# A nanobody against the helices and loop of a DUF1844 protein

This site posed a problem of mixed chemistry. Greasy methionines and leucines lay among serines and acidic side chains on helices, beside a loop bearing both charges, so a binder had to cover the hydrocarbon without stranding the polar groups. The target was a DUF1844 domain-containing protein from an unclassified Candidatus Omnitrophota bacterium, and the binder was a nanobody, numbered sequentially rather than by an antibody scheme. All structures and binding outcomes here were predicted, not measured.

Target: MEENIKKKVDEDWKRQVEKEKKEAQERNEKYHTPTFSIFLSSLSMQAMIALGRLENPITKKIEKNLEQARFLIDTLAILKEKTKGNLTKEEEALLDDALFNLRLMYVEEKNK

Starting nanobody: EVQLVESGGGLVQAGGSLRLSCVASGITSSYRVMAWYRQPPGNERDWVATINFELIMYADSVKGRFTVSRDNAKNTLYLQMNSLEPEDTATYYCWDVWRDIWGQGTLVTVSS

A model of the two together, with the target as the first chain:
């Protein structure tokens, strides 16, 4: 019973996405597909904002929150572990570089 | 040693266009987070745009008029500035966000 519901949801989702791709194509519009690199880049940007390195783009202010920054960095570390063996070389390098630099920034900001 | 050198600034009439370049030299990585900032005469540096791999964000004041691009083979970051206005007059800087390295700046003057 639970397996039949999950299969139905998955099939409905696939049908809906294909419908949206077709509708965008008929309107001569691009269907926007996220990538893992975009996801990682978004998290690293949020961490840099929380570290006070970048302004919050909505408020235009430096809004430092080191607890949130640590949480985001730890989230990236969890992603590295859970994705081990399943990343492209570019994705792996992106994640490794982000973790190294964000951890360095965190320690620098914490020791002020 | 890593250095950033901006170029392409100059005098341009309102409504005109300029393309700024930021060339990175020394030990560089294709996975760097880069930003454009500008400093109007007598004012603090204002954020213009940030590029993190595929994710690009713009300040509201330049959205739709300015475009950031990157040529990794040349280690060059570009800022294409269209529909320039006198309030765009500033010294434009590129910034390696992770290394905290700034270029020397290139002056853009927009006359009416």
């Amino acid at each position: 019973m639970e397996e039949n519901i999950k299969k139905k949801v998955d099939e409905d989702w696939k049908r809906q996405v294909e419908k949206e791709k077709k509708e965008a194509q008929e309107r001569n519009e691009k269907y926007h597909t996220p990538t893992f690199s975009i996801f990682l880049s978004s998290l690293s940007m949020q961490a840099m904002i929380a570290l006070g390195r970048l302004e919050n783009p909505i408020t235009k202010k430096i809004e430092k929150n080191l607890e949130q920054a640590r949480f985001l960095i730890d989230t990236l570390a969890i992603l590295k572990e859970k994705t081990k063996g399943n990343l492209t070389k570019e994705e792996e390098a992106l994640l490794d570089d982000a973790l190294f630099n964000l951890r360095l920034m965190y320690v620098e900001e914490k020791n002020k | 040693e890593v250095q950033l050198v901006e170029s392409g600034g100059g005098l341009v009439q309102a409504g005109g266009s300029l393309r700024l370049s930021c060339v990175a030299s020394g030990i560089t990585s294709s996975y760097r987070v880069m930003a454009w900032y500008r400093q109007p005469p007598g004012n603090e540096r204002d954020w213009v745009a940030t590029i993190n791999f595929e994710l690009i964000m713009y300040a509201d004041s330049v959205k739709g008029r300015f475009t950031v691009s990157r040529d990794n083979a040349k280690n060059t970051l570009y800022l294409q500035m269209n529909s320039l206005e006198p309030e765009d007059t500033a010294t434009y800087y590129c910034w390696d966000v992770w290394r905290d390295i700034w270029g020397q700046g290139t002056l853009v003057t927009v006359s009416s």

## CDR3 and its neighbouring loops

The first trial combined Ser30→Arg + Met57→Ile + Trp98→Arg + Asp100→Ala, and predicted affinity rose sharply over the starting design. Trp98 had lain across target Met48, Asp97, Ala98, Asn101 and Met105. Arg98 kept the last two, hydrogen-bonded to that asparagine and formed a salt bridge with target Glu108. Its backbone also bonded to target Arg53, despite the nearby like charge.

Arg30 paired with target Asp97, Ala100 settled against target Arg53, and Ile57 retained the methionine's contact with target Met45. The binder's Tyr31 picked up part of the tryptophan's former surface. No single replacement could be credited, and all four entered the running best.

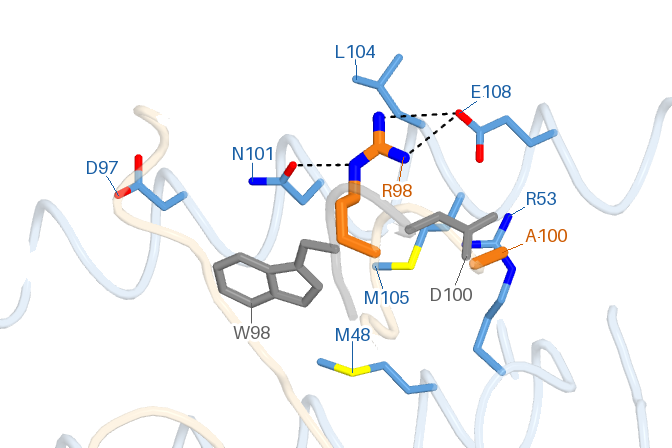
Trp98→Arg and Asp100→Ala near target Arg53, Asn101 and Glu108, with old side chains gray, new ones orange and target residues blue. The close-ups each come from a single predicted structure, whose polar contacts are dashed; the text counts only contacts that most of the models share.

Carrying Ala35→Phe, the binder was predicted to interact far more weakly than the running best. The alanine had no steady target contact, and the variant could not be placed with confidence. This position usually faces into the nanobody fold, where a phenyl ring may have displaced neighbouring side chains.

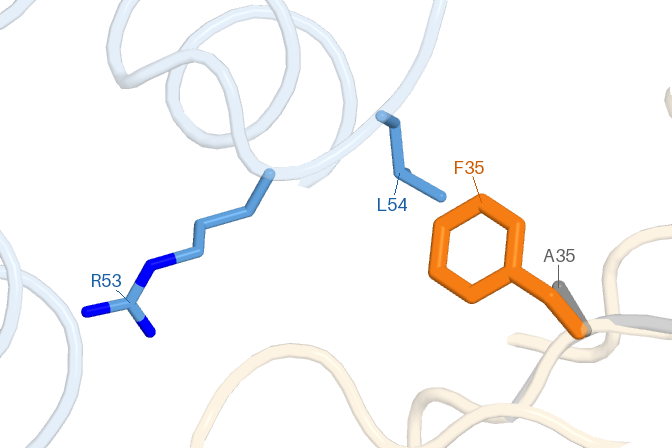
Ala35→Phe laid onto the earlier design's pose, with target Arg53 and Leu54.

## CDR2 opposite target Ser41

My read of the prediction for Asn52→Lys was probably no real difference in affinity. Lysine gave up the asparagine's hydrogen bond to the backbone of target Ser41 but lay along Ser41, Ser44 and Met45, perhaps compensating through its long aliphatic stem. The binder's Arg30 switched from target Asp97 to Glu90. Asn52 stayed.

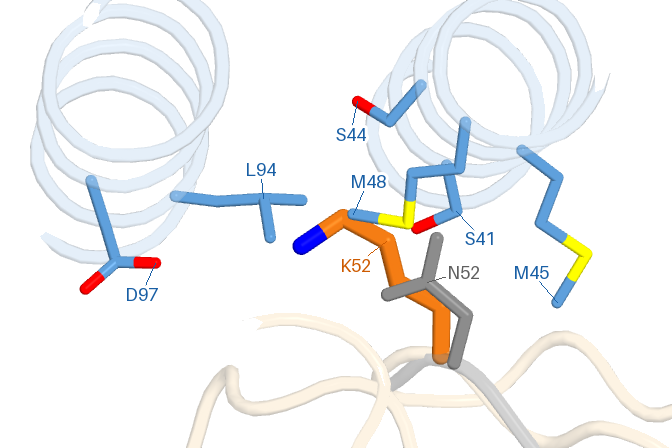
Asn52→Lys with target Ser41, Ser44 and Met45.

With Asn52→Ile, predicted affinity also held level with the running best. Isoleucine touched target Met45 and Met48 and bonded to Ser41 through its own backbone, while the binder's Arg30 lost its salt bridge. The position evidently accepted either polar or greasy contacts, and the asparagine was again retained.

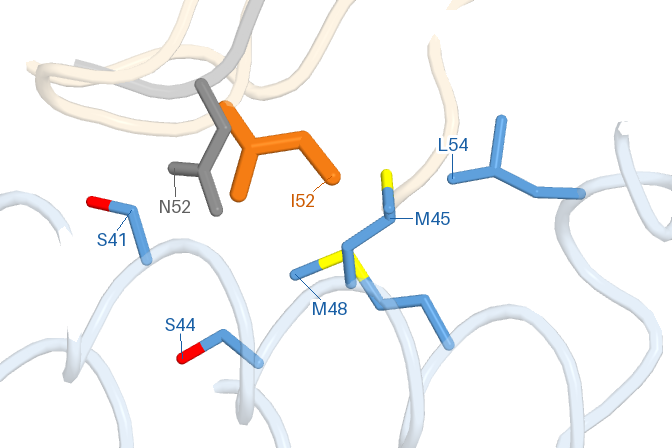
Asn52→Ile with target Ser41, Met45 and Met48.

## CDR3 between the target's helix and loop

Carrying Arg98→Lys, the binder formed a weaker modelled interaction than the running best. Lysine preserved the hydrogen bonds to target Arg53 and Asn101, but lost the Glu108 salt bridge and the packing against Leu104 and Met105. Positive charge alone seemed insufficient, probably because arginine reaches farther and offers a broad, flat end. Arg98 remained.

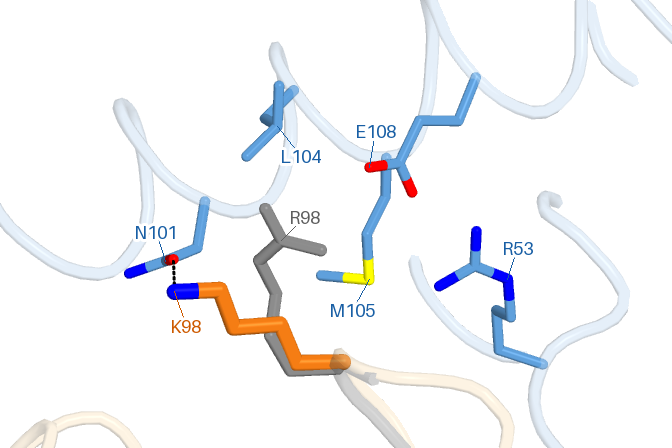
Arg98→Lys with target Asn101, Leu104, Met105 and Glu108.

For Val97→Ala, I read the prediction as a probable gain in affinity. Alanine shed the valine's contact with target Met48 while keeping the backbone bond to Arg53 and the packing on Arg53 and Leu54. The binder's Tyr31 now reached target Ser44 and Met105, and its framework Tyr37 met target Glu55. Removing bulk may have let the surfaces seat more closely. Ala97 joined the running best.

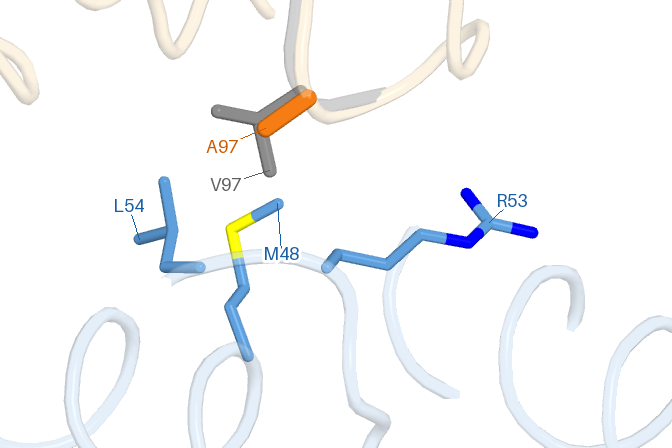
Val97→Ala with target Met48, Arg53 and Leu54.

## CDR1 along the helical face

Following Arg30→Ser, computed affinity was essentially unchanged. In this running best the arginine only grazed target Ala93, and serine merely brushed Asp97, so little was at stake. The hydrogen bond to target Ser44 passed from the binder's Tyr31 to its Asn52. Arg30 was kept.

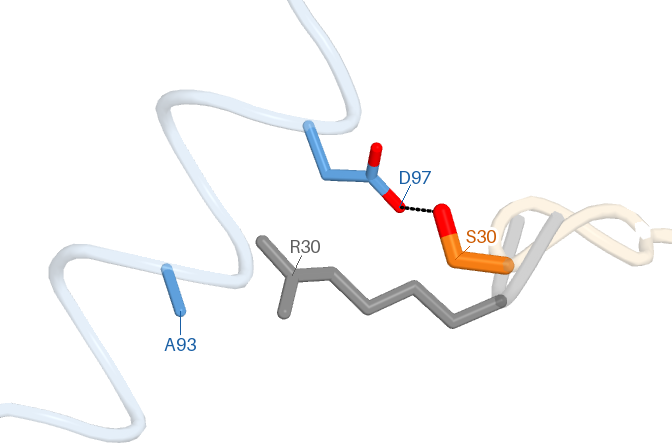
Arg30→Ser with target Ala93 and Asp97.

With Tyr31→Val, the binder was expected to bind more weakly than the running best. Tyrosine had hydrogen-bonded to target Ser44 and spread over Met48, Asp97, Ala98, Asn101 and Met105. Valine, presumably too short, held none of them, and the binder's Glu54 ended up near the like charge of target Glu90. Tyr31 stayed.

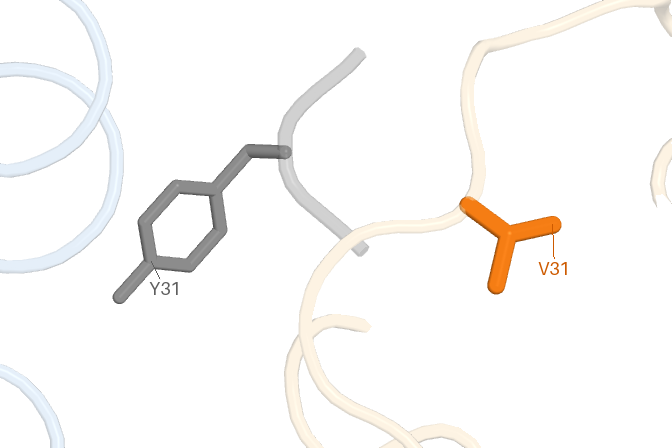
Tyr31→Val, with the old binder laid onto the new pose and no target residue near enough to draw.

## CDR2 and CDR3 across the site

My reading of Asn52→Arg + Ile57→Arg + Arg98→Ile + Ala100→Val was a probable large loss of predicted affinity. No reliable pose emerged, so any explanation is tentative. Isoleucine could not have reproduced the salt bridge from Arg98 to target Glu108, and the new arginines put charge where the binder had faced target Ser41, Met45 and Pro57. The set was dropped.

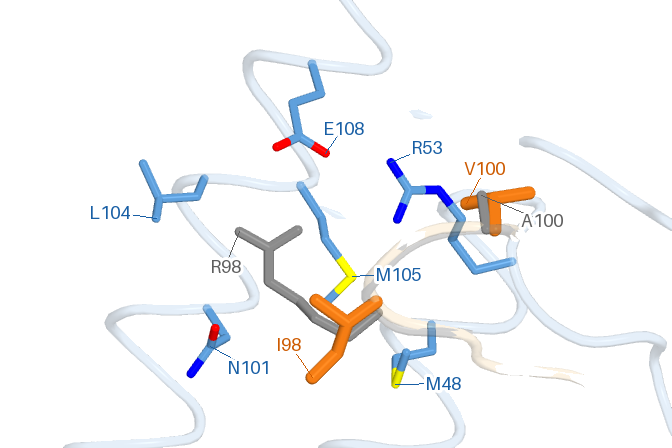
Arg98→Ile and Ala100→Val laid onto the earlier design's pose, with target Arg53, Asn101 and Glu108.

After Asn52→Tyr + Phe53→Tyr + Ala97→Leu + Arg98→Val, predicted affinity fell far below the running best. Tyr52 covered more of the target's helices, Tyr53 hydrogen-bonded to target Glu90, and Leu97 reached target Met48. However, Val98 lost the side-chain bonds to target Asn101 and Glu108, and the binder's Tyr31 slid toward target Ala93 and Leu94. The added contacts apparently could not offset these changes, and nothing was kept.

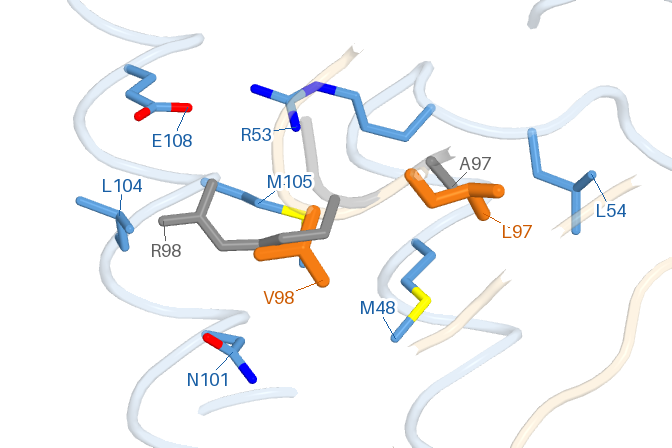
Arg98→Val and Ala97→Leu with target Met48, Arg53, Asn101 and Glu108.

Carrying Phe53→Leu, the binder made a stronger predicted interaction than the running best. Leucine kept the ring's contact with target Leu94 and added Ser41. The binder's Asn52 moved its hydrogen bond from target Ser41 to Ser44, and the backbone of its Glu54 took up Ser41. A smaller, flexible hydrophobe probably fitted better between the helices. Leu53 was carried forward.

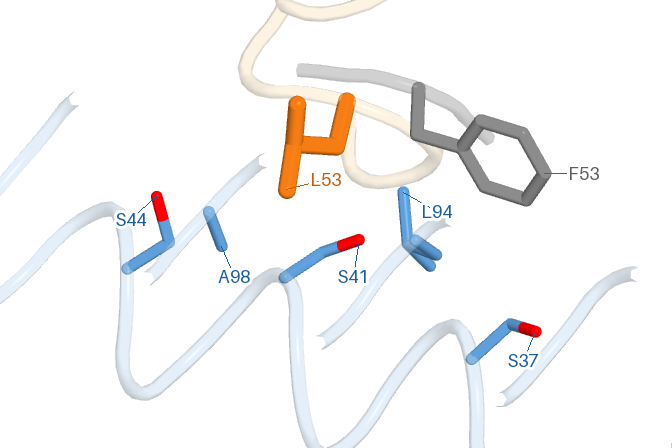
Phe53→Leu with target Ser41, Ser44 and Leu94.

## CDR1 and its partners around target Asp97

I read the modelling of Tyr31→Leu as a probable steep loss of affinity. Leucine touched target Ala98 and bonded to Asp97 through its backbone, but missed Ser44, Asn101 and Met105. As with valine, an aliphatic side chain seemed unable to span the tyrosine's patch, although the contacts do not explain why this loss was larger. The tyrosine remained.

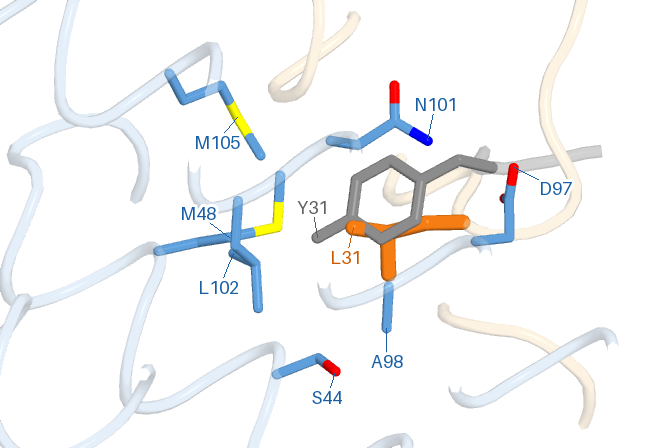
Tyr31→Leu with target Ser44, Asp97, Ala98, Asn101 and Met105.

With Arg30→Lys + Glu54→Gly + Leu55→Arg + Arg99→Gln, computed affinity dropped heavily against the running best. Lys30 lost the salt bridge that arginine had regained with target Asp97, and Gly54 let go of target Ser37 and Ser41. Arg55 hydrogen-bonded to target Ser42 but abandoned Met45, while Gln99 lost only a glancing contact. Loosening of CDR2 was a plausible cause, though not an isolated one. None was retained.

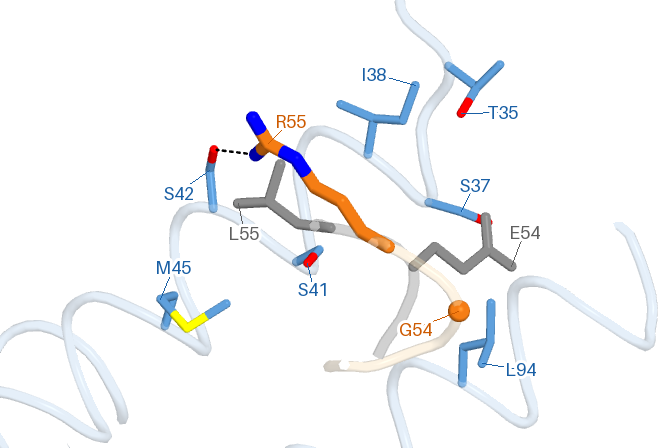
Leu55→Arg and Glu54→Gly with target Ser37, Ser41, Ser42 and Met45.

Bearing Arg30→Glu + Tyr31→His + Leu55→Phe + Arg99→Phe, the binder was predicted to bind much more weakly than the running best. Glu30 had no steady partner. His31 hydrogen-bonded to target Asp97 and touched Leu94, but left Ser44, Asn101 and Met105. Phe55 kept the leucine's contacts and added target Ile38, and Phe99 remained peripheral. I suspected position 31 most, given the single replacements there. The running best stood.

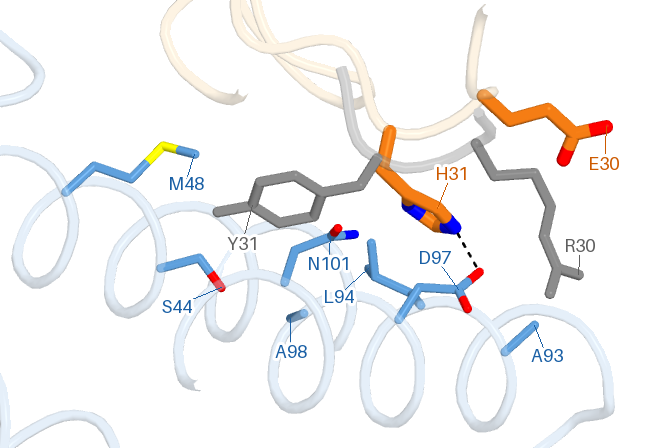
Tyr31→His and Arg30→Glu with target Ser44, Leu94, Asp97 and Asn101.

For Ser29→Thr + Tyr31→Arg + Asn52→Val + Arg98→Ala, my read of the prediction was probably a large loss in affinity. Arg31 formed a salt bridge with target Asp97 but surrendered most of the tyrosine's footprint, and Ala98 retained only the backbone bond to target Arg53. Val52 still lay on target Ser44 and Met45, and Thr29 made no steady contact. Stripping both side chains from target Asn101 and Met105 probably outweighed the new charge pair. The set was discarded.

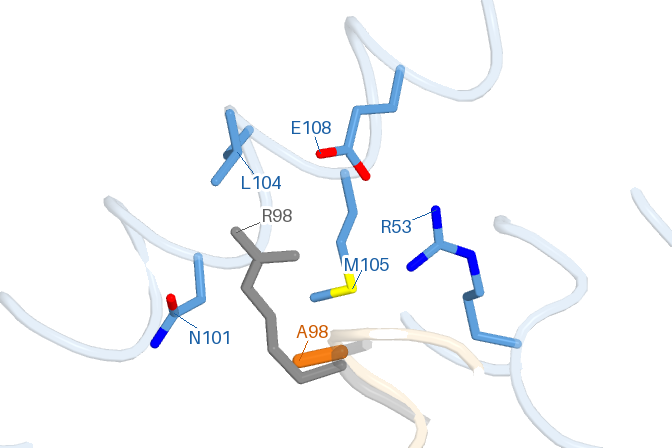
Arg98→Ala with target Arg53, Asn101, Met105 and Glu108.

Following Arg30→Asn, predicted affinity was maintained. The salt bridge to target Asp97 dwindled to a fleeting touch, suggesting that this pair contributed little, as is common for charges exposed to water. Arg30 stayed in the running best.

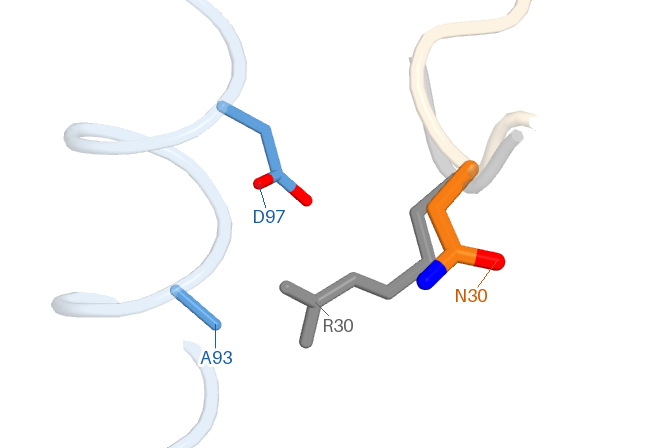
Arg30→Asn with target Ala93 and Asp97.

## The CDR3 contact with target Met48 and Arg53

Carrying Arg98→His, the binder formed a far weaker modelled interaction than the running best. Histidine rested on target Met48 and Met105 and kept the backbone bond to Arg53, but lost Asn101 and Glu108. The binder's Tyr31 also slipped off target Ser44, Ala98 and Asn101. Short and mostly neutral, histidine seemed to supply even less of arginine's chemistry than lysine had, and it was not adopted.

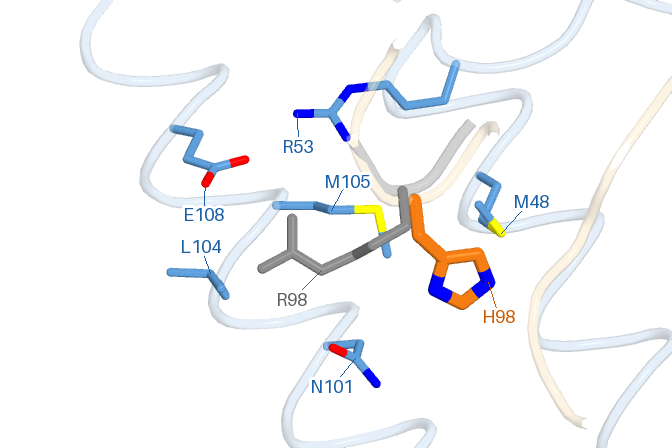
Arg98→His with target Met48, Asn101, Met105 and Glu108.

My read on Arg30→Leu + Tyr31→Leu + Leu55→Ile + Ala97→Pro was probably a severe loss of computed affinity. Neither new leucine engaged the target steadily, and Ile55 exchanged target Ser41, Ser42 and Met45 for Ile38. Pro97 preserved the alanine's contacts. Leu31 had been costly alone and might have accounted for much of this, leaving the others hard to judge. All were set aside.

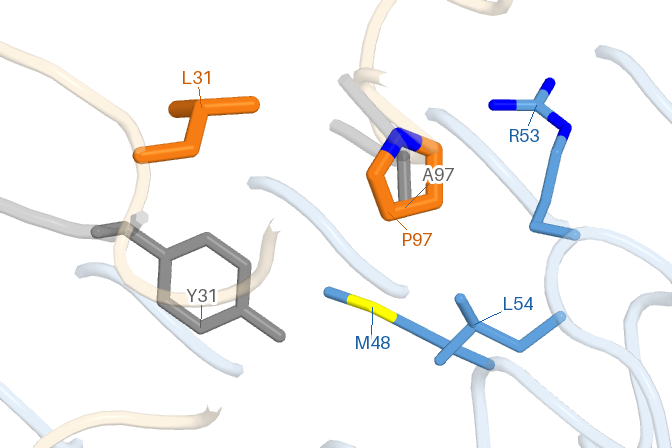
Tyr31→Leu and Ala97→Pro, with the old binder laid onto the new pose, and target Met48, Arg53 and Leu54.

With Ala97→Val, predicted affinity decreased sharply relative to the running best. Valine regained target Met48, while the binder's Tyr31 lost target Ser44 and Met105, mirroring the earlier trial at this position. Again, the extra bulk seemed to disturb the seating of CDR1. The effect was larger this time, with Leu53 in the binder, for reasons the contacts did not reveal. Ala97 was kept.

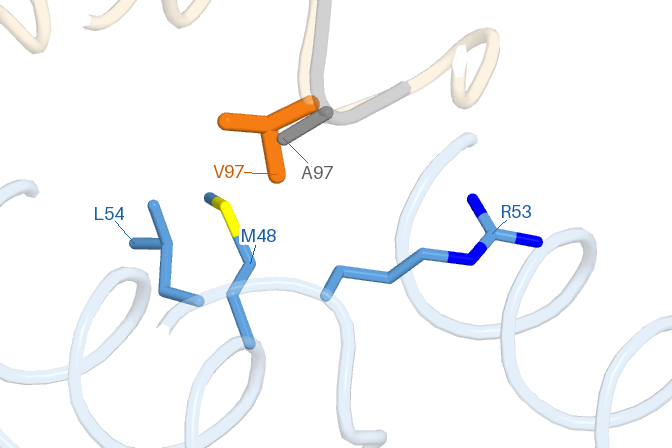
Ala97→Val with target Met48, Arg53 and Leu54.

## The whole interface

The overall best design carried Ser30→Arg + Phe53→Leu + Met57→Ile + Val97→Ala + Trp98→Arg + Asp100→Ala. It had a confidently modelled interface and was predicted to bind far better than the starting nanobody.

Final nanobody: EVQLVESGGGLVQAGGSLRLSCVASGITSRYRVMAWYRQPPGNERDWVATINLELIIYADSVKGRFTVSRDNAKNTLYLQMNSLEPEDTATYYCWDARRAIWGQGTLVTVSS

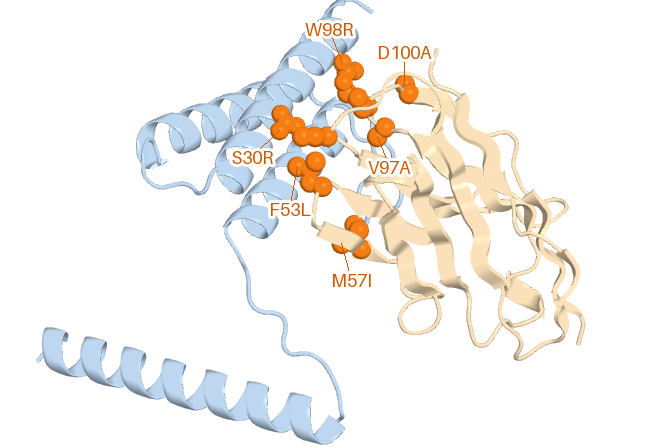
The final complex, target pale blue and binder pale orange, with side chains that differ from the start as orange spheres.

The predictions favored two long side chains meeting over target Asn101 and Met105. One was tyrosine at binder position 31, also reaching target Ser44, and the other was arginine at 98, reaching target Glu108. They also favored a small alanine at 97 against the target's Arg53–Leu54 loop, and leucine over phenylalanine at 53 against target Leu94. The binder's Leu55 and Ile57 covered target Met45, though neither was tested alone.

Binder positions 30 and 52 tolerated the single replacements tried, and the salt bridge to target Asp97 appeared dispensable. The predictions argued against aliphatic substitutes at 31, shorter side chains at 98, valine at 97 and a bulky ring at 35. Extra contacts did not appear to pay when they came at the expense of the binder's Tyr31 and Arg98.